# Mutating a nanobody against an Aureispira SRPBCC domain-containing protein

Target, an SRPBCC domain-containing protein from Aureispira (possibly one domain of it): MSKNKIESKITIHAPIETVWAVLSNFEKYHEWNSFTPKIELTNELGSTVGLHVRLNPRSSKTILQKETLLAWEEGERLEWGITDAWLVRTIRIQHLKAIDENTTEYYTSDAFEGPLTRLILFFYRTKIQIGFDDVCTGLKKQVEGL

Starting binder, a 116-residue nanobody: QLQLVESGGGLVQAGGSMRLSCAASGSIIGYIMGWHRQAPGKQRELVAAILGGLTLYDDSVKGRFTISRDNTKNTVYLQMNSLKVEDTAVYYCARFNLAKRVFEYWGQGTQVTVSS

Structure prediction before any mutation:
């Protein structure tokens, strides 16, 4: 595991296509995703992704972060990131893997690169980890409560 | 616009101490604040940073420098002890913009000169 990567995963008792339907329905993110309750996205590679990130789970405040859509593999994978900033670059991966026909693994990670990586991870690693863990549990609850 | 003003620099003998201040025209609560320095002919480098009660230091100053802040005065401090000639630089204060991934609102700087 890279020291400059934050990751989380969870097993969801649902078919992969059911999990994907929830994960790719950005209009409903406010119902389950406490870390990024609003995401503005057009499914066009290279387009801007508007992430409304909540770093303090006890607050409704979000920070708007503009990233680039890097990958959209239907039914399986999403990637976005900041690839052109010189000080800190990031790639967020979200990946679904079918364990069996009624069980899916959701995996997510954020990988950091650049001269200010140490600063970002020192101050924000724990908040981001909690946020990713909350995405995992939120997605599981939303999917399994259908 | 947020304005940051550094003060407290000057001439000091090696082994001495000095305290820098960075006065902010607005709130610094919830933001990473950083002290940077630029020696002649060198690139500007991060010296210390603070967010809440957490502090981060460049290895060259760890154990000698202490960053702190007073939120009621919107002021960030850099206490510099056991100063060395190589600490000679213009010291700058800045606020980190997490969304843009850059330090912003750089002050004018304050000169610190350490004589042997």
């Amino acid at each position: 595991m890279s020291k400059n990567k934050i990751e989380s995963k969870i097993t969801i008792h649902a078919p992969i296509e059911t999990v994907w339907a929830v994960l790719s329905n950005f209009e409903k993110y406010h119902e389950w995703n406490s870390f990024t309750p609003k995401i503005e996205l057009t499914n066009e590679l290279g387009s801007t992704v508007g992430l409304h990130v909540r770093l303090n789970p006890r607050s409704s405040k979000t920070i708007l972060q503009k990233e680039t859509l890097l990958a959209w593999e239907e039914g399986e994978r999403l990637e976005w990131g900041i690839t052109d900033a010189w000080l800190v670059r990031t790639i967020r991966i979200q990946h679904l893997k079918a364990i069996d026909e009624n069980t899916t693994e959701y995996y997510t990670s954020d990988a950091f690169e650049g001269p200010l990586t140490r600063l970002i991870l020192f101050f924000y690693r724990t908040k981001i980890q909690i946020g990713f863990d909350d995405v995992c549990t939120g997605l599981k609850k939303q999917v399994e409560g259908l | 616009q947020l304005q940051l003003v550094e003060s407290g620099g000057g001439l000091v003998q090696a082994g001495g101490s000095m305290r820098l201040s960075c006065a902010a025209s607005g709130s610094i609560i919830g933001y990473i604040m950083g002290w940077h320095r630029q020696a002649p002919g060198k690139q500007r480098e991060l010296v210390a940073a603070i967010l809440g009660g957490l502090t981060l230091y460049d290895d060259s100053v760890k154990g000698r420098f202490t960053i702190s802040r007073d939120n009621t005065k919107n002021t960030v401090y850099l206490q510099m002890n056991s100063l060395k000639v190589e600490d000679t630089a213009v010291y700058y204060c800045a606020r980190f913009n997490l969304a843009k991934r850059v330090f912003e609102y750089w002050g004018q700087g304050t000169q610190v000169t350490v004589s042997s």

The site centred on a hydrophobic helical stretch of the target, comprising Leu116, Leu119, Ile120, Phe122, Phe123 and Tyr124, with charged Arg118 among them. Strand residues, including Ile63, Gln65 and Ile82, and loop residues, including Leu55, Leu87 and Val88, extended the surface. Numbering is sequential along each chain, without an antibody scheme.

The starting nanobody met the helical stretch with Ile32 of CDR1, Ala49, Leu51, Leu54 and Leu56 of CDR2, and Phe96, Leu98 and Phe103 of CDR3. Its Leu98 backbone and Arg101 hydrogen-bonded to target Gln65. All structures and binding effects here were computed, and would need experiments to confirm them. Each candidate was built on and compared with the running best, initially the starting design.

1. With I32L and F103W, predicted binding weakened sharply. Binder Ile32 had rested against target Leu119, Phe123 and Tyr124, and binder Phe103 against target Leu116 and Leu119. Both replacements were hydrophobic, so altered branching or extra bulk may have spoiled the fit, but no reliable pose emerged to show how.

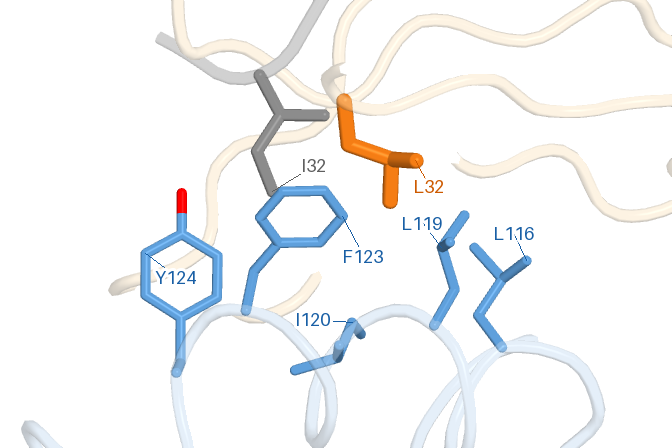
I32L beside target Leu119, Phe123 and Tyr124, with the old side chain gray, the new one orange and target residues blue. Throughout, dashed lines are the polar contacts of just the one model drawn; the text follows the consensus of the predictions, so the two can differ.

2. The model suggested that A49L and L56Y left affinity far lower than before. Binder Ala49 had touched target Phe123, while binder Leu56 had covered target Leu119, Phe122 and Phe123. Enlarging both could have crowded CDR2 against the helix, although the complex was too uncertain to tell, and neither mutation could be blamed alone.

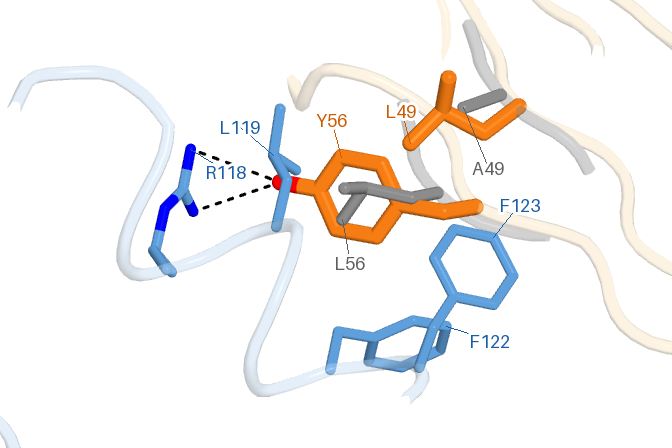
L56Y and A49L with target Arg118, Leu119, Phe122 and Phe123.

3. Should the binder carry I32V and A99K, its affinity was expected to fall steeply. Valine shortened a side chain that had met target Leu119, Phe123 and Tyr124. Lysine put a long, charged chain where CDR3 Ala99 had only grazed target Ile63, Leu64 and Gln65. The nanobody could not be placed with confidence, leaving the cause open.

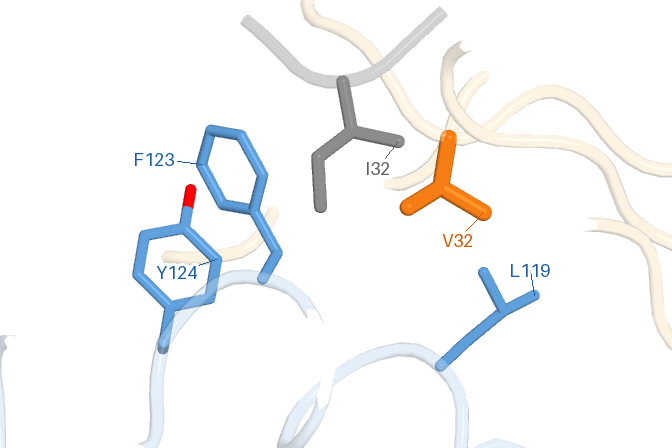
I32V with target Leu119, Phe123 and Tyr124.

4. With L56V and F96L, modelled binding weakened. Binder Val56 kept target Leu119 but lost both phenylalanines, and binder Leu96 exchanged target Leu119 and Ile120 for Leu116. The nanobody shifted, bringing its framework Leu46 onto target Pro115 and Leu116 and taking its Ile32 and Leu51 off target Tyr124. The new packing apparently did not repay the losses.

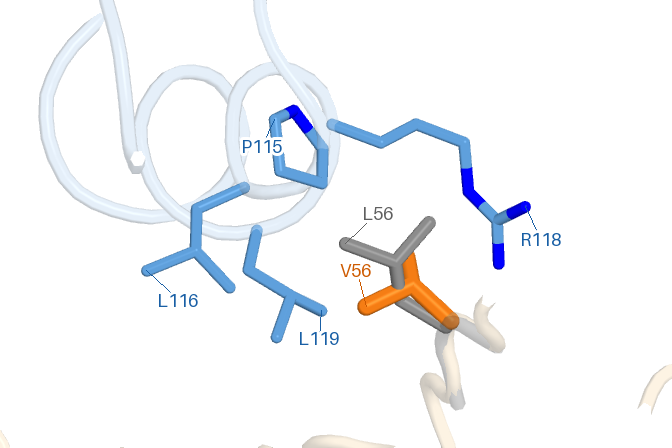
L56V with target Pro115, Leu116, Arg118 and Leu119, the old binder laid onto the new pose.

5. The model suggested that L56I and A99F left affinity about where it was. Binder Phe99 reached target Leu55, Ile63 and Gln65, while binder Ile56 lay on target Leu116 and Leu119, giving up the aromatic rings. As the pose moved, binder Ile32 lost target Phe123 and Tyr124. Gains and losses may have cancelled, and the starting design remained the running best.

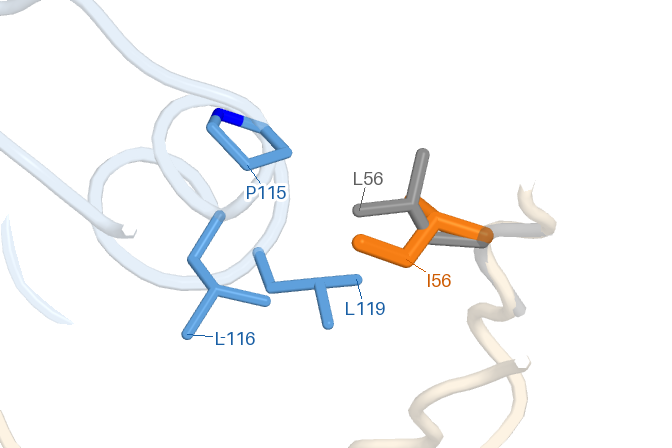
L56I with target Pro115, Leu116 and Leu119, the old binder laid onto the new pose.

6. For a binder carrying I32D and L98A, computed affinity fell a long way. Aspartate brought a charge to a position facing target Leu119 and Phe123, where shedding water would probably be costly. Alanine removed most of the side chain that had leaned on target Tyr124. Without a trustworthy pose, both explanations remained inferences.

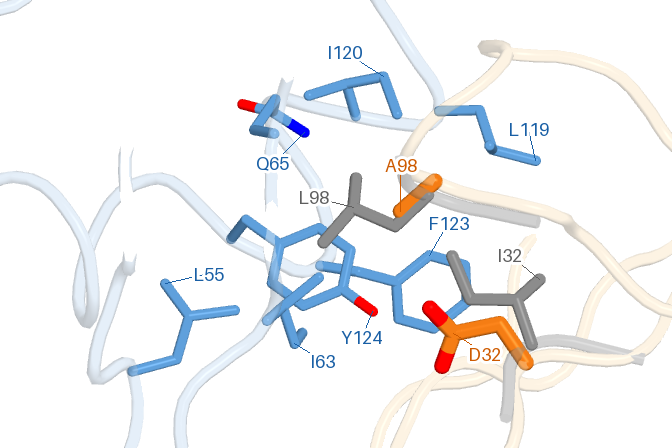
L98A and I32D laid onto the earlier design's pose, with target Gln65, Leu119, Phe123 and Tyr124.

7. With A99Q and F103I, predicted binding weakened. Binder Gln99 gained a hydrogen bond to the backbone of target Leu64, and binder Arg101 added a salt bridge to target Glu67 and a hydrogen bond to target Thr90. However, binder Ile103 held only target Leu116, losing Leu119. That hydrophobic contact may have been worth more than polar bonds, which compete with water.

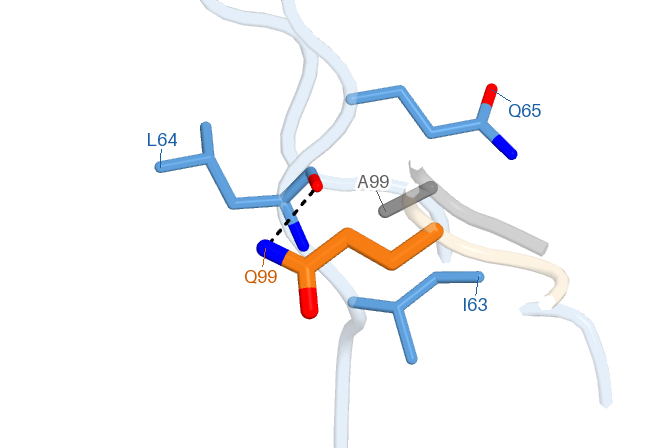
A99Q with target Ile63, Leu64 and Gln65.

8. The model suggested that L98V and A99N lowered affinity. Binder Leu98 had packed against target Tyr124 while its backbone bonded to target Gln65. A beta-branched valine, next to a polar asparagine in place of alanine, might have disturbed this part of CDR3, but there was no dependable structure in which to check.

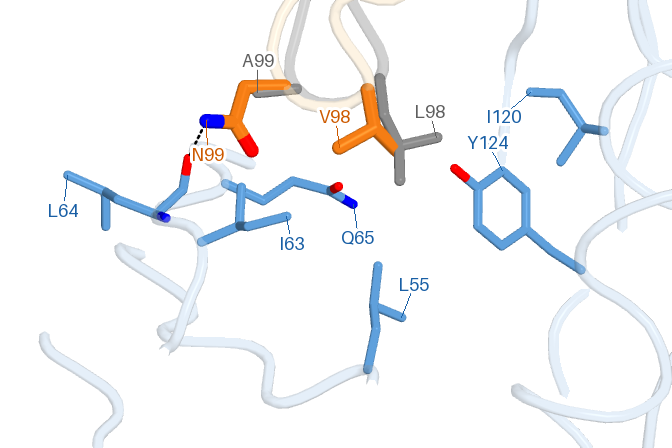
L98V and A99N with target Ile63, Leu64, Gln65 and Tyr124.

9. Should the binder carry L56T, its affinity was expected to hold roughly steady. The smaller, polar threonine retained only target Leu119. In the shifted pose, binder Leu54 met target Arg118 and Leu119, and the backbone of binder Thr55 bonded to that arginine, while binder Ile32 lost target Phe123 and Tyr124. CDR2 seemed able to compensate by resettling, but the mutation was not kept.

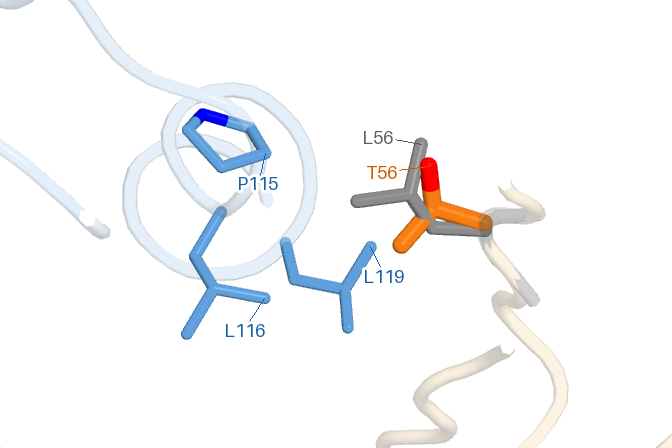
L56T with target Pro115, Leu116 and Leu119, the old binder laid onto the new pose.

10. With F96V alone, modelled binding became much weaker. Binder Phe96 had lain against target Leu119 and Ile120, and without it no convincing pose was found. Valine is also hydrophobic, so the position probably needed the reach and broad face of the ring.

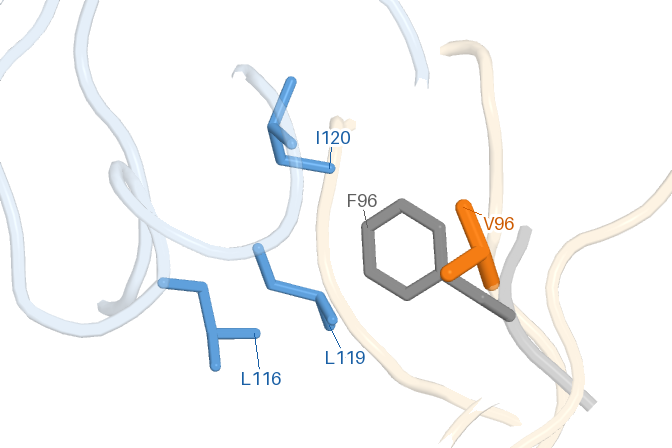
F96V with target Leu116, Leu119 and Ile120.

11. The model suggested that A49V and L98H left affinity far lower. Valine added bulk where binder Ala49 had met target Phe123, and histidine put a polar ring where binder Leu98 had met target Tyr124. The binding mode was unresolved. As in candidate 2, a larger residue 49 accompanied a large loss, hinting at limited room without proving it.

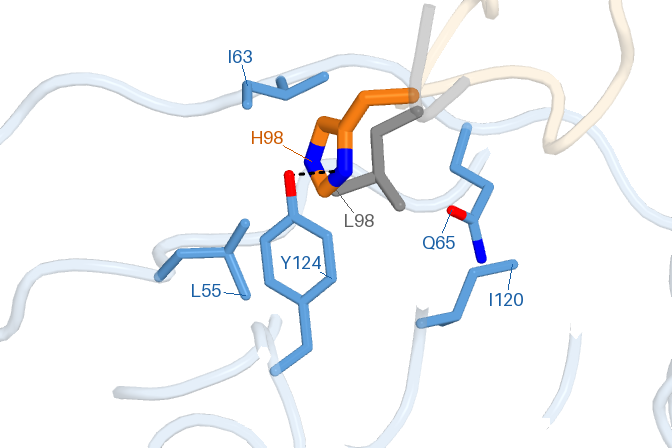
L98H with target Leu55, Ile63, Gln65 and Tyr124.

12. For a binder carrying I32D and R101Y, predicted affinity dropped steeply. Tyrosine replaced an arginine that had bonded to target Gln65 and touched target Ile82, and aspartate again took a position facing the hydrophobic helix. No reliable complex emerged. The charge at binder position 32, shared with candidate 6, was a plausible cause but had not been isolated.

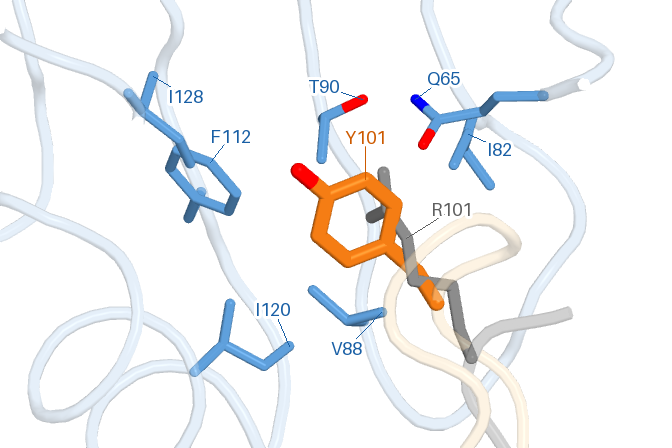
R101Y with target Gln65, Ile82, Val88 and Ile120.

13. With L56Y and R101W, predicted binding improved, giving a new running best. Binder Tyr56 kept target Leu119, Phe122 and Phe123 and added Arg118. Binder Trp101 gave up arginine's hydrogen bond and packed against target Gln65, Val88 and Ile120. Elsewhere, binder Leu46 reached target Leu119, binder Leu98 reached target Ile63, and binder Asp59 formed a salt bridge with target Arg118, though binder Leu51 lost target Tyr124. The broad rings probably covered the site more fully, but neither could take sole credit. That Tyr56 fitted here cast more suspicion on A49L in candidate 2.

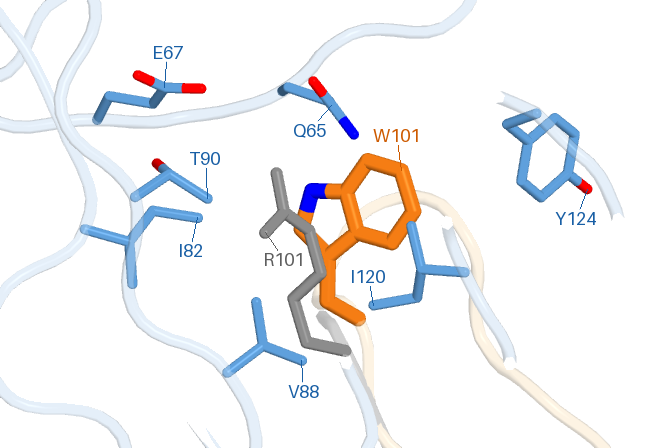
R101W with target Gln65, Ile82, Val88, Ile120 and Tyr124.

14. The model suggested that adding L54E and V102R raised affinity, and both were carried forward. Binder Glu54 lay against target Phe123 as leucine had, while binder Arg102 only brushed target Leu87, where valine had packed. These contacts did not explain the gain. Both positions may have been exposed enough to suit charged side chains.

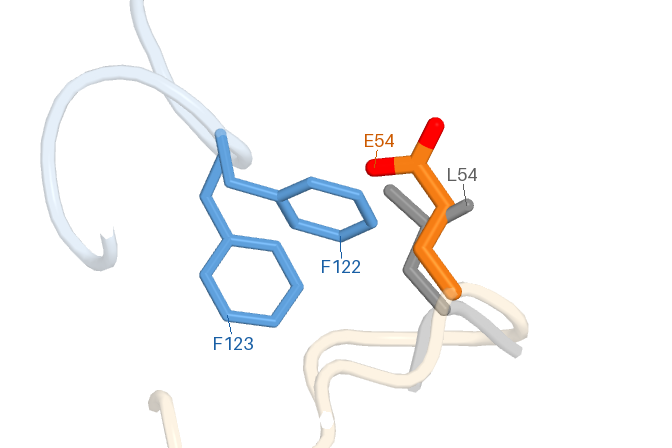
L54E with target Phe122 and Phe123.

15. Should the binder also carry N97D, its affinity was expected to rise, so the mutation joined the running best. Neither asparagine nor aspartate at this CDR3 position made a lasting contact with the target, but binder Trp101 now reached target Tyr124. The effect was presumably indirect, perhaps through the conformation of the loop.

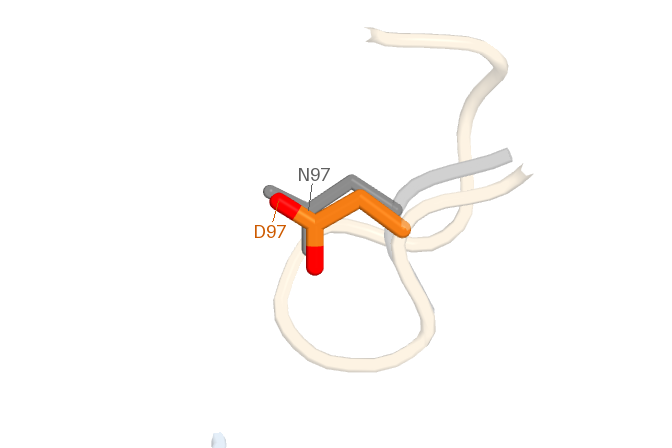
N97D, with no target residue close enough to be drawn.

16. With L98D, computed binding improved, and this candidate became the running best. Binder Asp98 preserved leucine's packing against target Leu55, Ile63 and Tyr124 and its backbone bond to target Gln65, and added a hydrogen bond to target Tyr124. Aspartate branches at the same carbon as leucine, so it may have fitted the same space while offering the tyrosine hydroxyl an acceptor. Alanine, valine and histidine lack that combination, though they had been tried only with other mutations in the starting design.

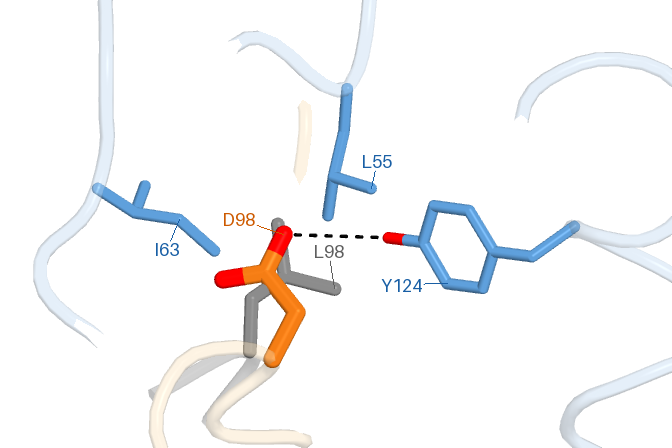
L98D with target Leu55, Ile63 and Tyr124.

17. The model suggested that W101T left affinity far lower, and the mutation was discarded. Binder Thr101 hydrogen-bonded to target Gln65 and still touched target Val88 and Ile120, but no longer reached Leu55 or Tyr124. Binder Phe96 also lost target Leu119, and binder Asp98 lost target Leu55. The indole appeared both to span the site and to support its neighbours, which a hydrogen bond could not replace.

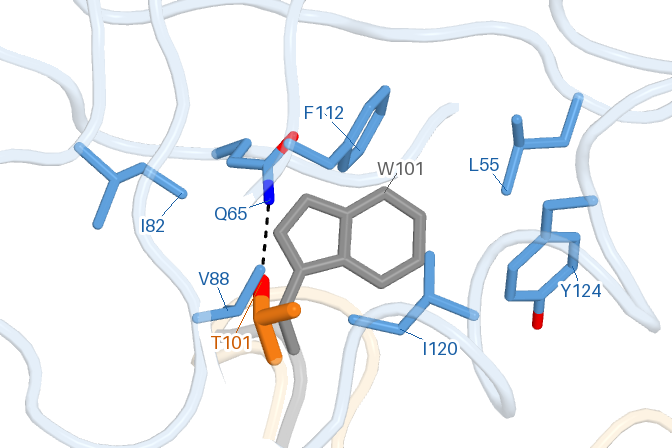
W101T with target Leu55, Gln65, Val88, Ile120 and Tyr124.

The best design overall was candidate 16: QLQLVESGGGLVQAGGSMRLSCAASGSIIGYIMGWHRQAPGKQRELVAAILGGETYYDDSVKGRFTISRDNTKNTVYLQMNSLKVEDTAVYYCARFDDAKWRFEYWGQGTQVTVSS

It carried L54E, L56Y, N97D, L98D, R101W and V102R, and was predicted to bind far better than the starting nanobody, with a confidently modelled interface.

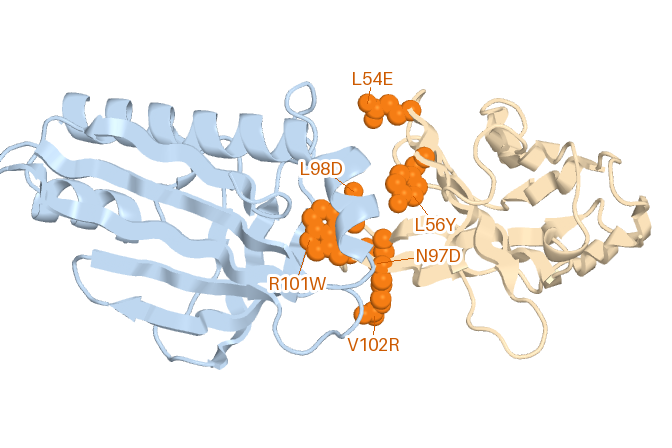
The whole final complex, with the target pale blue, the binder pale orange and side chains that differ from the start as orange spheres.

Against this target, the predictions favored hydrophobic coverage of the helix around Leu119 and Phe123, supplied by binder Ile32, Leu46, Ala49, Leu51, Tyr56, Phe96 and Phe103. The clearest support was for large aromatics at binder positions 96 and 101, the latter linking the helix to target Leu55, Gln65 and Val88. Binder position 56 was more tolerant, although smaller or beta-branched residues came with a shifted pose. Charge was favored in particular places on the binder: Asp98 bonding to target Tyr124, Asp97 outside the contact surface, and Glu54 with Arg102, tested only as a pair.

The predictions argued against shrinking binder Phe96 or Trp101, and against giving up helix packing in exchange for polar bonds. More tentatively, since the evidence came from paired mutations, they favored keeping binder Ala49 small, leaving Ile32 and Phe103 as they were, and avoiding a negative charge at position 32.